# Design review: a minibinder for an Oscillospiraceae thiamine pyrophosphate-binding protein

The target was a thiamine pyrophosphate-binding protein from Oscillospiraceae, possibly a single domain of it. Its site combined strand residues with a largely hydrophobic helical surface bordered by charged side chains, and the 77-residue binder met it mainly through its first helix. All structures and binding changes described here were computed, and none was observed experimentally.

Target sequence: MISMEDANQIMDALEEAHVKVVVFLPESRLKPLYSMLLNDSRFEVITVPNESTGVCIAAGAWIGGKRSVMIMENSGVRVACEALARIGLERQIPIFIMMAYRGDFGEENWWGVNHGITMEPVLHALRIPYQVVRHSEDLKPAIHNAVLHAETSMYHTAVIVGRSVIS

Starting binder: GRRRRRRRSEERARAYLALFKAYDAFLEPLDDGDDDDAEPLFPRFIKDVSAAETFDDIVKAAEKLLREVEELDDDDD

Predicted starting complex, target first:
């Protein structure tokens, strides 16, 4: 699971990037971050049961003039694929996505392997630029740059939090 | 605790989903060349959203736009 220090780094980077709305589908690797976000008045936290609904809510936040992040497991890019295509390619609404990396080298659970194998092919098909963060010191600059890039390009970006950060 | 957080989360979710739905529906008439009838609706929608003080205000702004857009479709008998 992510450390409290790294979770605080993520929260500080989100606030510094003026991200107000946090749409979150809870998963085990980022549970400490989720618990901390629920108790932090800097953020409007929205818990969702489905990644496709989550990205639609994030799009609505953008229409409402607020920056958002969609936080989920990397399997969620498959679930949200159609919604992300419609939101990004058709409507040009940029969503900043943060994902826990399941299925990377060192994955111990057989059901997690397919999440890692399929993630990059789906991101490439959707033309979503992304950065994998494997070192804690890269968390803040990756978030800052991804949020800026999403606004500059008017398209989705993703930060994927690697196993060495969330183990 | 948990019930209060769930209620606030659901309230926020409803408001932002309403914005997305109304905006998405607004863009449909523009594809059919109904630009002149639809175009005045969007500046007022943005003004209403910007002036909103509550999530209920957001929902009302979204529902108003959605009704106005649906009325444009009803004229195509």
């Amino acid at each position: 699971m992510i450390s409290m220090e790294d979770a605080n780094q993520i929260m500080d980077a989100l606030e510094e990037a003026h991200v107000k709305v946090v749409v979150f589908l809870p998963e085990s690797r980022l549970k400490p971050l989720y618990s901390m976000l629920l108790n932090d008045s800097r953020f409007e936290v929205i818990t969702v049961p489905n990644e496709s609904t989550g990205v639609c809510i994030a799009a609505g936040a953008w229409i409402g003039g607020k920056r958002s992040v969609m936080i989920m497991e990397n399997s969620g890019v498959r679930v949200a694929c159609e919604a992300l295509a419609r939101i990004g390619l058709e409507r040009q609404i940029p969503i900043f996505i943060m994902m826990a990396y399941r299925g990377d080298f060192g994955e111990e659970n057989w059901w997690g392997v397919n999440h890692g194998i399929t993630m990059e092919p789906v991101l490439h098909a959707l033309r979503i630029p992304y950065q994998v963060v494997r070192h804690s010191e890269d968390l803040k600059p990756a978030i800052h740059n991804a949020v800026l890039h999403a606004e500059t390009s008017m398209y989705h970006t993703a930060v994927i939090v690697g196993r060495s950060v969330i183990s | 605790g948990r019930r209060r957080r769930r209620r606030r989360s659901e309230e926020r979710a409803r408001a932002y989903l309403a914005l997305f739905k109304a905006y998405d529906a607004f863009l449909e008439p523009l594809d059919d060349g109904d630009d002149d009838d639809a175009e005045p609706l969007f500046p007022r929608f943005i003004k209403d959203v910007s002036a909103a003080e509550t999530f209920d205000d957001i929902v009302k702004a979204a529902e108003k736009l959605l009704r106005e857009v649906e009325e444009l479709d009803d004229d195509d008998d």

## 1. R5M, A13M and Y16I

Per the model, R5M, A13M and Y16I together probably lowered affinity sharply, and the starting binder remained the working design. Binder Arg5 had rested on target Leu38, and Ala13 on Ile57. Binder Tyr16 had packed against target Val21, Ile46, Ile57, Gly60 and Ala61 while hydrogen bonding to Glu44 and Lys66. Isoleucine cannot make those side-chain bonds, a plausible cause, but the variant had no reliable placement to examine.

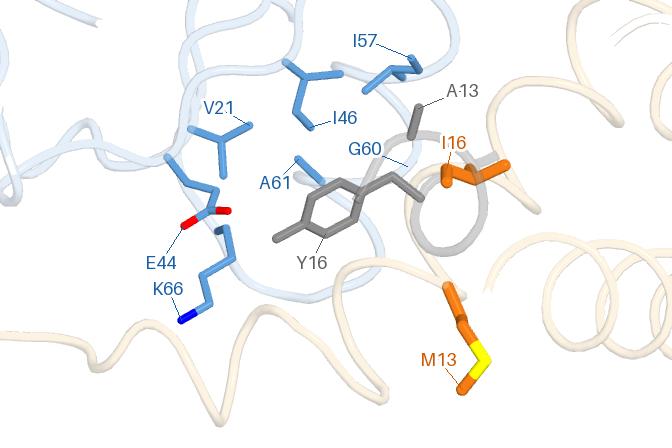
Y16I and A13M near target Glu44, Ile57 and Lys66, with old side chains gray, new ones orange and target residues blue. Here and below, any dashes link polar atoms that lie close in one sampled model; a bond that most other predictions lack is treated as absent in the text.

## 2. F20Y, L27A and D34P

Introduced into the binder, F20Y, L27A and D34P improved predicted affinity, and this became the working design. Tyr20 kept the phenylalanine's packing on target Cys56, Ala59, Ile63 and Ile87. The smaller Ala27 still touched target Arg91, and loop position 34 made no lasting contact.

Binder Tyr23 now packed on Arg91, and Asp31 formed a salt bridge with it despite approaching target Glu90. Binder Glu28 lost its bridges to Arg86 and Arg91, and Leu17 left target Thr53. Trimming Leu27 may have made room around Arg91, though no mutation was isolated.

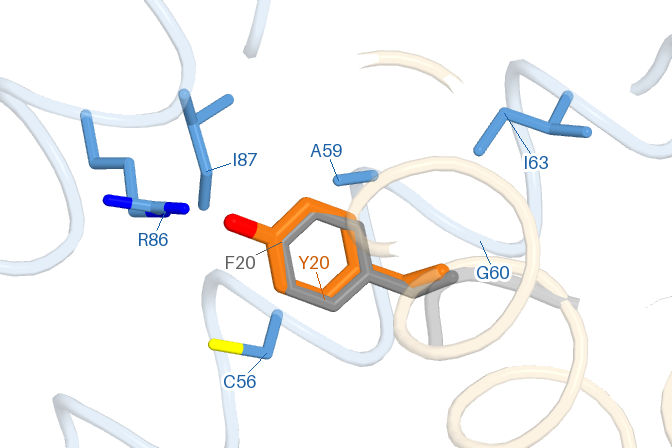
F20Y among target Cys56, Ala59, Ile63 and Ile87.

## 3. S9E, R12M and V49I

For the S9E, R12M and V49I variant, the modelled interface bound far worse, so it was discarded. Binder Ser9 had hydrogen bonded to the backbone of target Thr47, while Arg12 had packed on Glu44 and Ile46 and bonded to the Val45 backbone. Both replacements instead lay against Arg91, across the site, suggesting that the binder had lost its register. Binder Tyr16 lost its hydrogen bonds, and second-helix position 49 no longer grazed target Ile63 and Gly64.

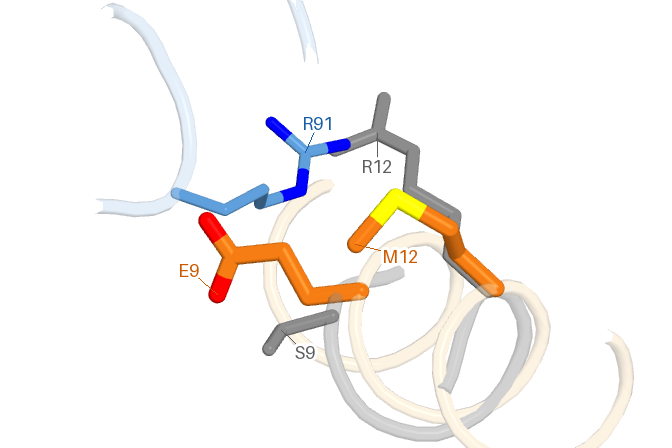
R12M and S9E near target Arg91, with the old binder laid onto the new pose.

## 4. S9E

According to the model, S9E alone probably weakened binding, and it was not kept. Glu9 retained the bond to the target's Thr47 backbone, added another to that residue, and packed on Val45 and Ile46. These extra contacts did not explain the decline, although confining a charged group against the strand may have carried a cost.

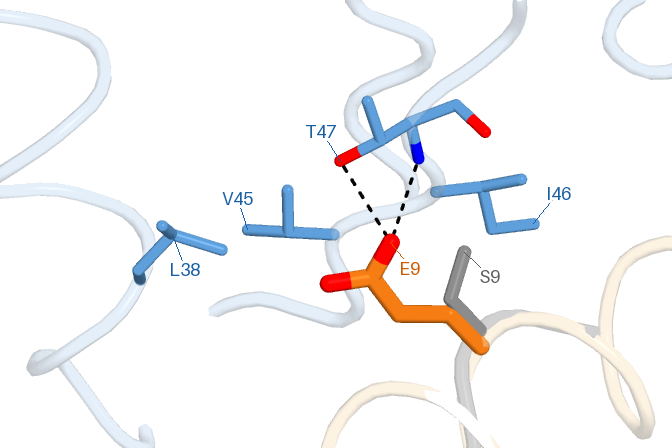
S9E beside target Val45, Ile46 and Thr47.

## 5. S9E, A13S and I46V

Combining S9E, A13S and I46V severely compromised predicted affinity, leaving the working design unchanged. Glu9 touched target Val45 and bonded to Thr47, but the backbone bond was gone. Ser13, like the alanine, only brushed target Ile46 and Ile57. The binder's own position 46, in its second helix, made no lasting contact, so any effect there was presumably indirect.

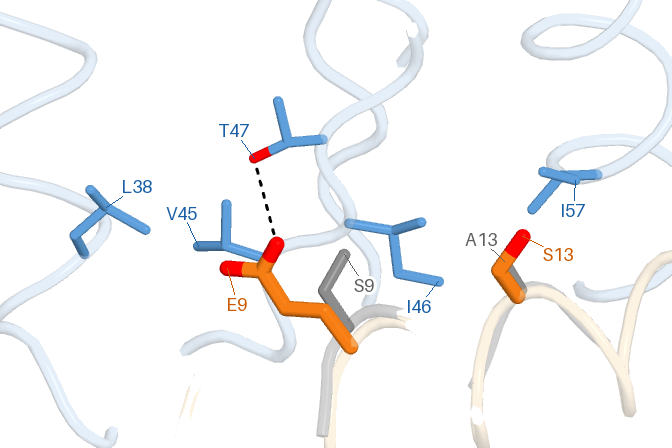
S9E and A13S near target Val45, Ile46, Thr47 and Ile57.

## 6. R12Y, F45Q and F55W

The R12Y, F45Q and F55W variant was predicted to bind much more poorly and was dropped. No dependable complex emerged. The mutations removed the arginine that bonded to the target strand, put a polar side chain where binder Phe45 had covered target Ile63, and enlarged a third-helix residue that skimmed target Glu44 and Lys66. Any could have contributed.

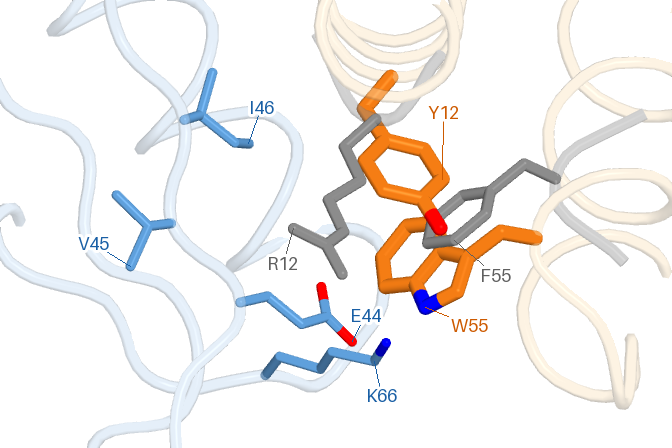
R12Y and F55W near target Glu44, Val45, Ile46 and Lys66, with the variant laid onto the earlier pose.

## 7. D77N

In the calculation, D77N probably cut affinity steeply, and Asp77 was retained. Neither side chain at the binder's C-terminus held a contact with the target, so the interface offered no explanation.

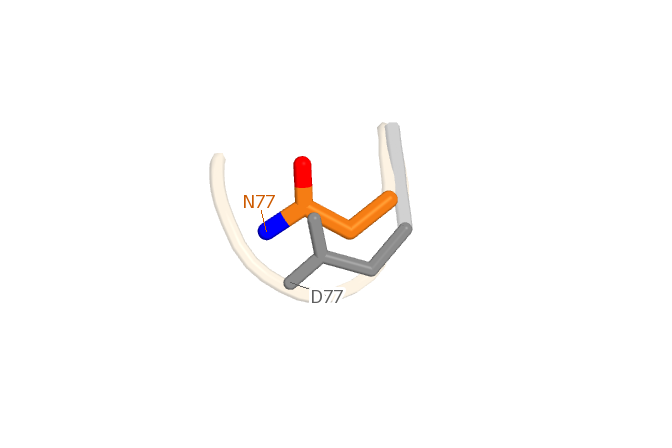
D77N, with no target residue close enough to draw.

## 8. A13S

On its own, A13S reduced predicted affinity and was set aside. Both side chains sat at the edge of contact with target Ile46 and Ile57. A hydroxyl may have suited those hydrophobic neighbors less well, and serine also favors helices less than alanine does.

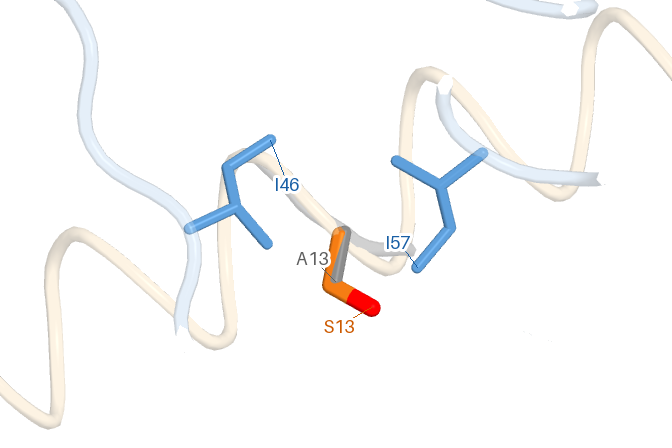
A13S beside target Ile46 and Ile57.

## 9. Y20V, Y23A and D31L

With Y20V, Y23A and D31L, the computed interface bound far worse, and none was adopted. Binder Tyr20 had covered the hydrophobic patch around target Ile63, Tyr23 had spanned Ile63, Arg91 and Ile93, and Asp31 had paired with Arg91. Losing both rings and the charge plausibly explained why the variant could not be placed with confidence.

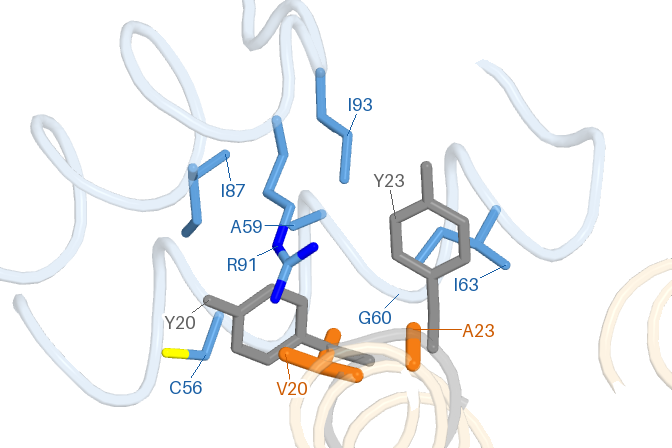
Y20V and Y23A near target Cys56, Ile63, Ile87, Arg91 and Ile93.

## 10. Y23I, A27G and D31E

By the model's estimate, Y23I, A27G and D31E probably lowered affinity greatly, so the working design stood. All three positions had contacted target Arg91, but the variant's placement was uncertain. Glu31 preserved the charge, which cast more suspicion on the missing ring at 23 and the helix-loosening glycine at 27.

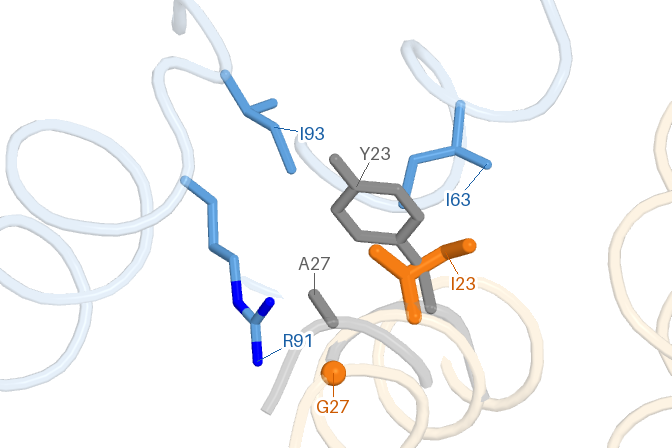
Y23I and A27G near target Ile63, Arg91 and Ile93.

## 11. E11A, A13T and Y20F

Introducing E11A, A13T and Y20F badly compromised predicted affinity, and they were rejected. The complex was too uncertain to read. Binder Glu11 had made no lasting contact, and phenylalanine at 20 had packed on the same hydrophobic patch in the starting design. Threonine at 13, polar and poorly suited to helices, was a suspect consistent with step 8.

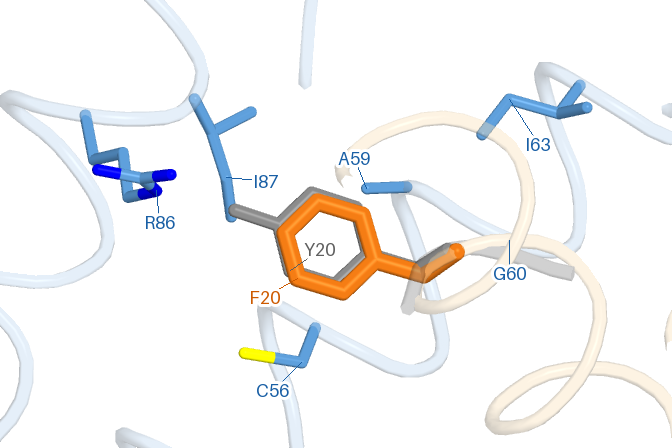
Y20F among target Cys56, Ala59, Ile63 and Ile87.

## 12. A38L

For the A38L variant, the modelled interface bound better, making it the new working design. This binder loop position had no persistent target contact before or after. Elsewhere, binder Tyr20 gained packing on target Ile93, while Asp24 lost a backbone hydrogen bond with Arg91. The leucine may have subtly changed how the helix sat, but the contacts did not establish a mechanism.

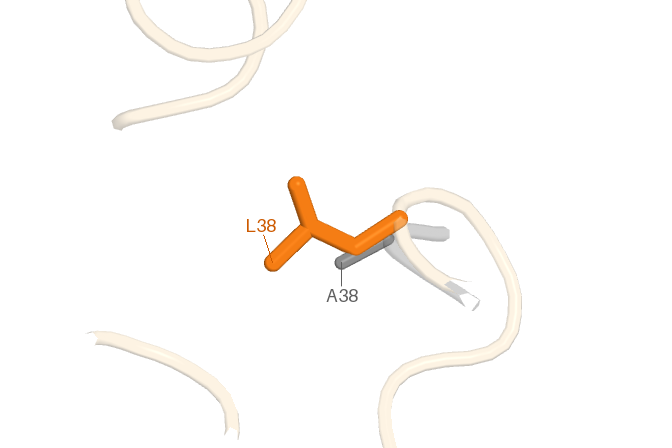
A38L, with no target residue within drawing range.

## 13. A13S, L30K and K60D

Per the model, A13S, L30K and K60D probably lowered affinity, and they were not carried forward. Ser13 again grazed target Ile46 and Ile57, while binder positions 30 and 60 stayed off the interface. Binder Tyr20 left target Ile93, and Asp31 moved away from Arg91 and Glu90. Binder Asp24 regained its backbone bond, and Glu28 paired with Arg86 but neared Glu90. Given step 8, A13S alone might have accounted for the decline.

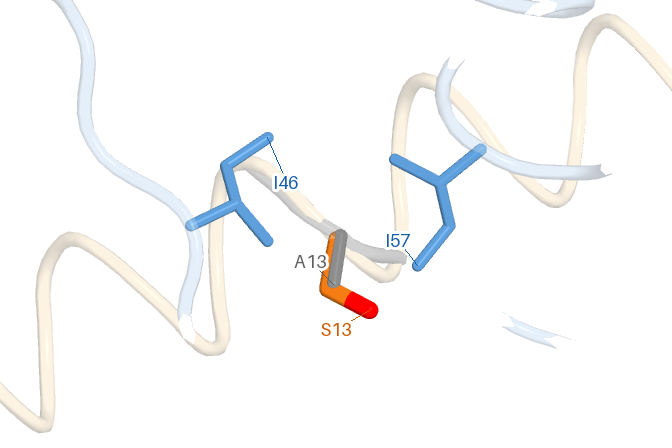
A13S next to target Ile46 and Ile57.

## 14. S9E, E28S and F42L

Together, S9E, E28S and F42L roughly conserved predicted affinity, and the working design was retained. Glu9 repeated its contacts from step 4. Ser28 hydrogen bonded to target Arg86 and Arg91, which the glutamate had scarcely reached, and second-helix position 42 remained out of contact. Binder Leu19 gained packing on target Ile63 and Val49 on Gly64, while Tyr23 left Arg91. Ser28 may have offset a cost from Glu9, but it was never tested alone.

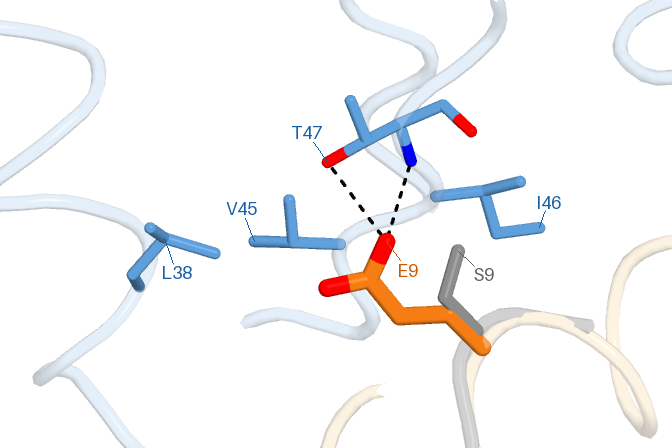
S9E against target Val45, Ile46 and Thr47.

## 15. R12F

The R12F variant was predicted to bind far worse, so Arg12 stayed. No trustworthy arrangement was found. Phenylalanine could neither donate a side-chain hydrogen bond to the target's Val45 backbone nor complement the charge of Glu44. Methionine and tyrosine had also fared badly here, alongside other mutations, suggesting that bulk could not substitute for arginine's chemistry.

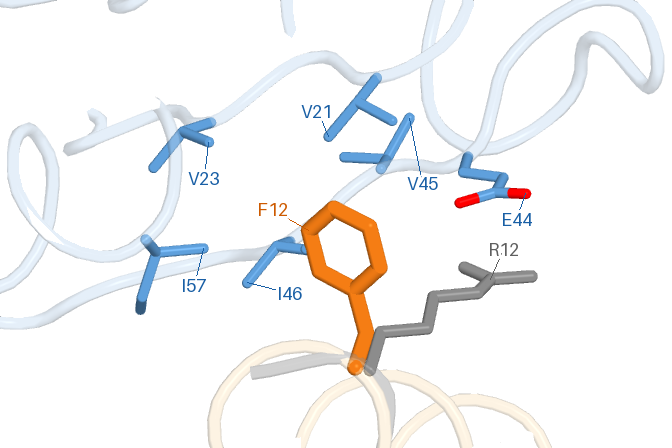
R12F near target Glu44, Val45 and Ile46, with the variant laid onto the earlier pose.

## 16. P43A

In the model, P43A probably caused a large loss of affinity, and it was not kept. Binder Pro43, in the second helix, had held no target contact, yet the variant lacked a convincing bound position. The contacts did not explain this, though proline may have helped shape the binder.

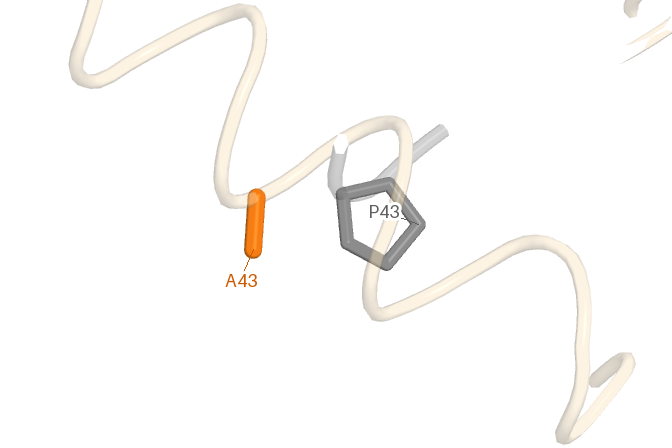
P43A, with no target residue near enough to show.

## The final design and what the target favored

The best design came from step 12 and carried F20Y, L27A, D34P and A38L. It was predicted to bind far better than the start, with a confidently modelled interface.

Final binder: GRRRRRRRSEERARAYLALYKAYDAFAEPLDDGPDDDLEPLFPRFIKDVSAAETFDDIVKAAEKLLREVEELDDDDD

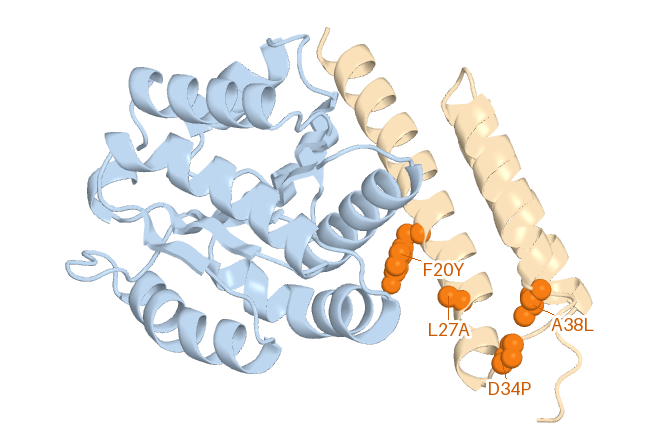
The final complex, with the target pale blue, the binder pale orange and side chains differing from the start as orange spheres.

The predictions favored one helix running from the target's strand to its arginines. At the strand, the clearest preference was binder Arg12 against target Glu44, Val45 and Ile46, with a compact Ser9 bonding to Thr47 and a small, nonpolar Ala13 nearby. In the middle, the best design used binder Tyr16 for both packing and hydrogen bonds, with Tyr20, Tyr23 and Phe45 around target Ile63. These aromatics were only changed in combination, so their individual importance remained inferred. At the far end, acidic binder Asp24 and Asp31 and a small Ala27 complemented target Arg91, with Asp24 also reaching Arg86.

The predictions argued against replacing binder Arg12, putting serine at 13 or glutamate alone at 9, and stripping away the aromatic rings. They also favored keeping binder Leu38, Pro43 and Asp77, each of which mattered without any steady contact with the target.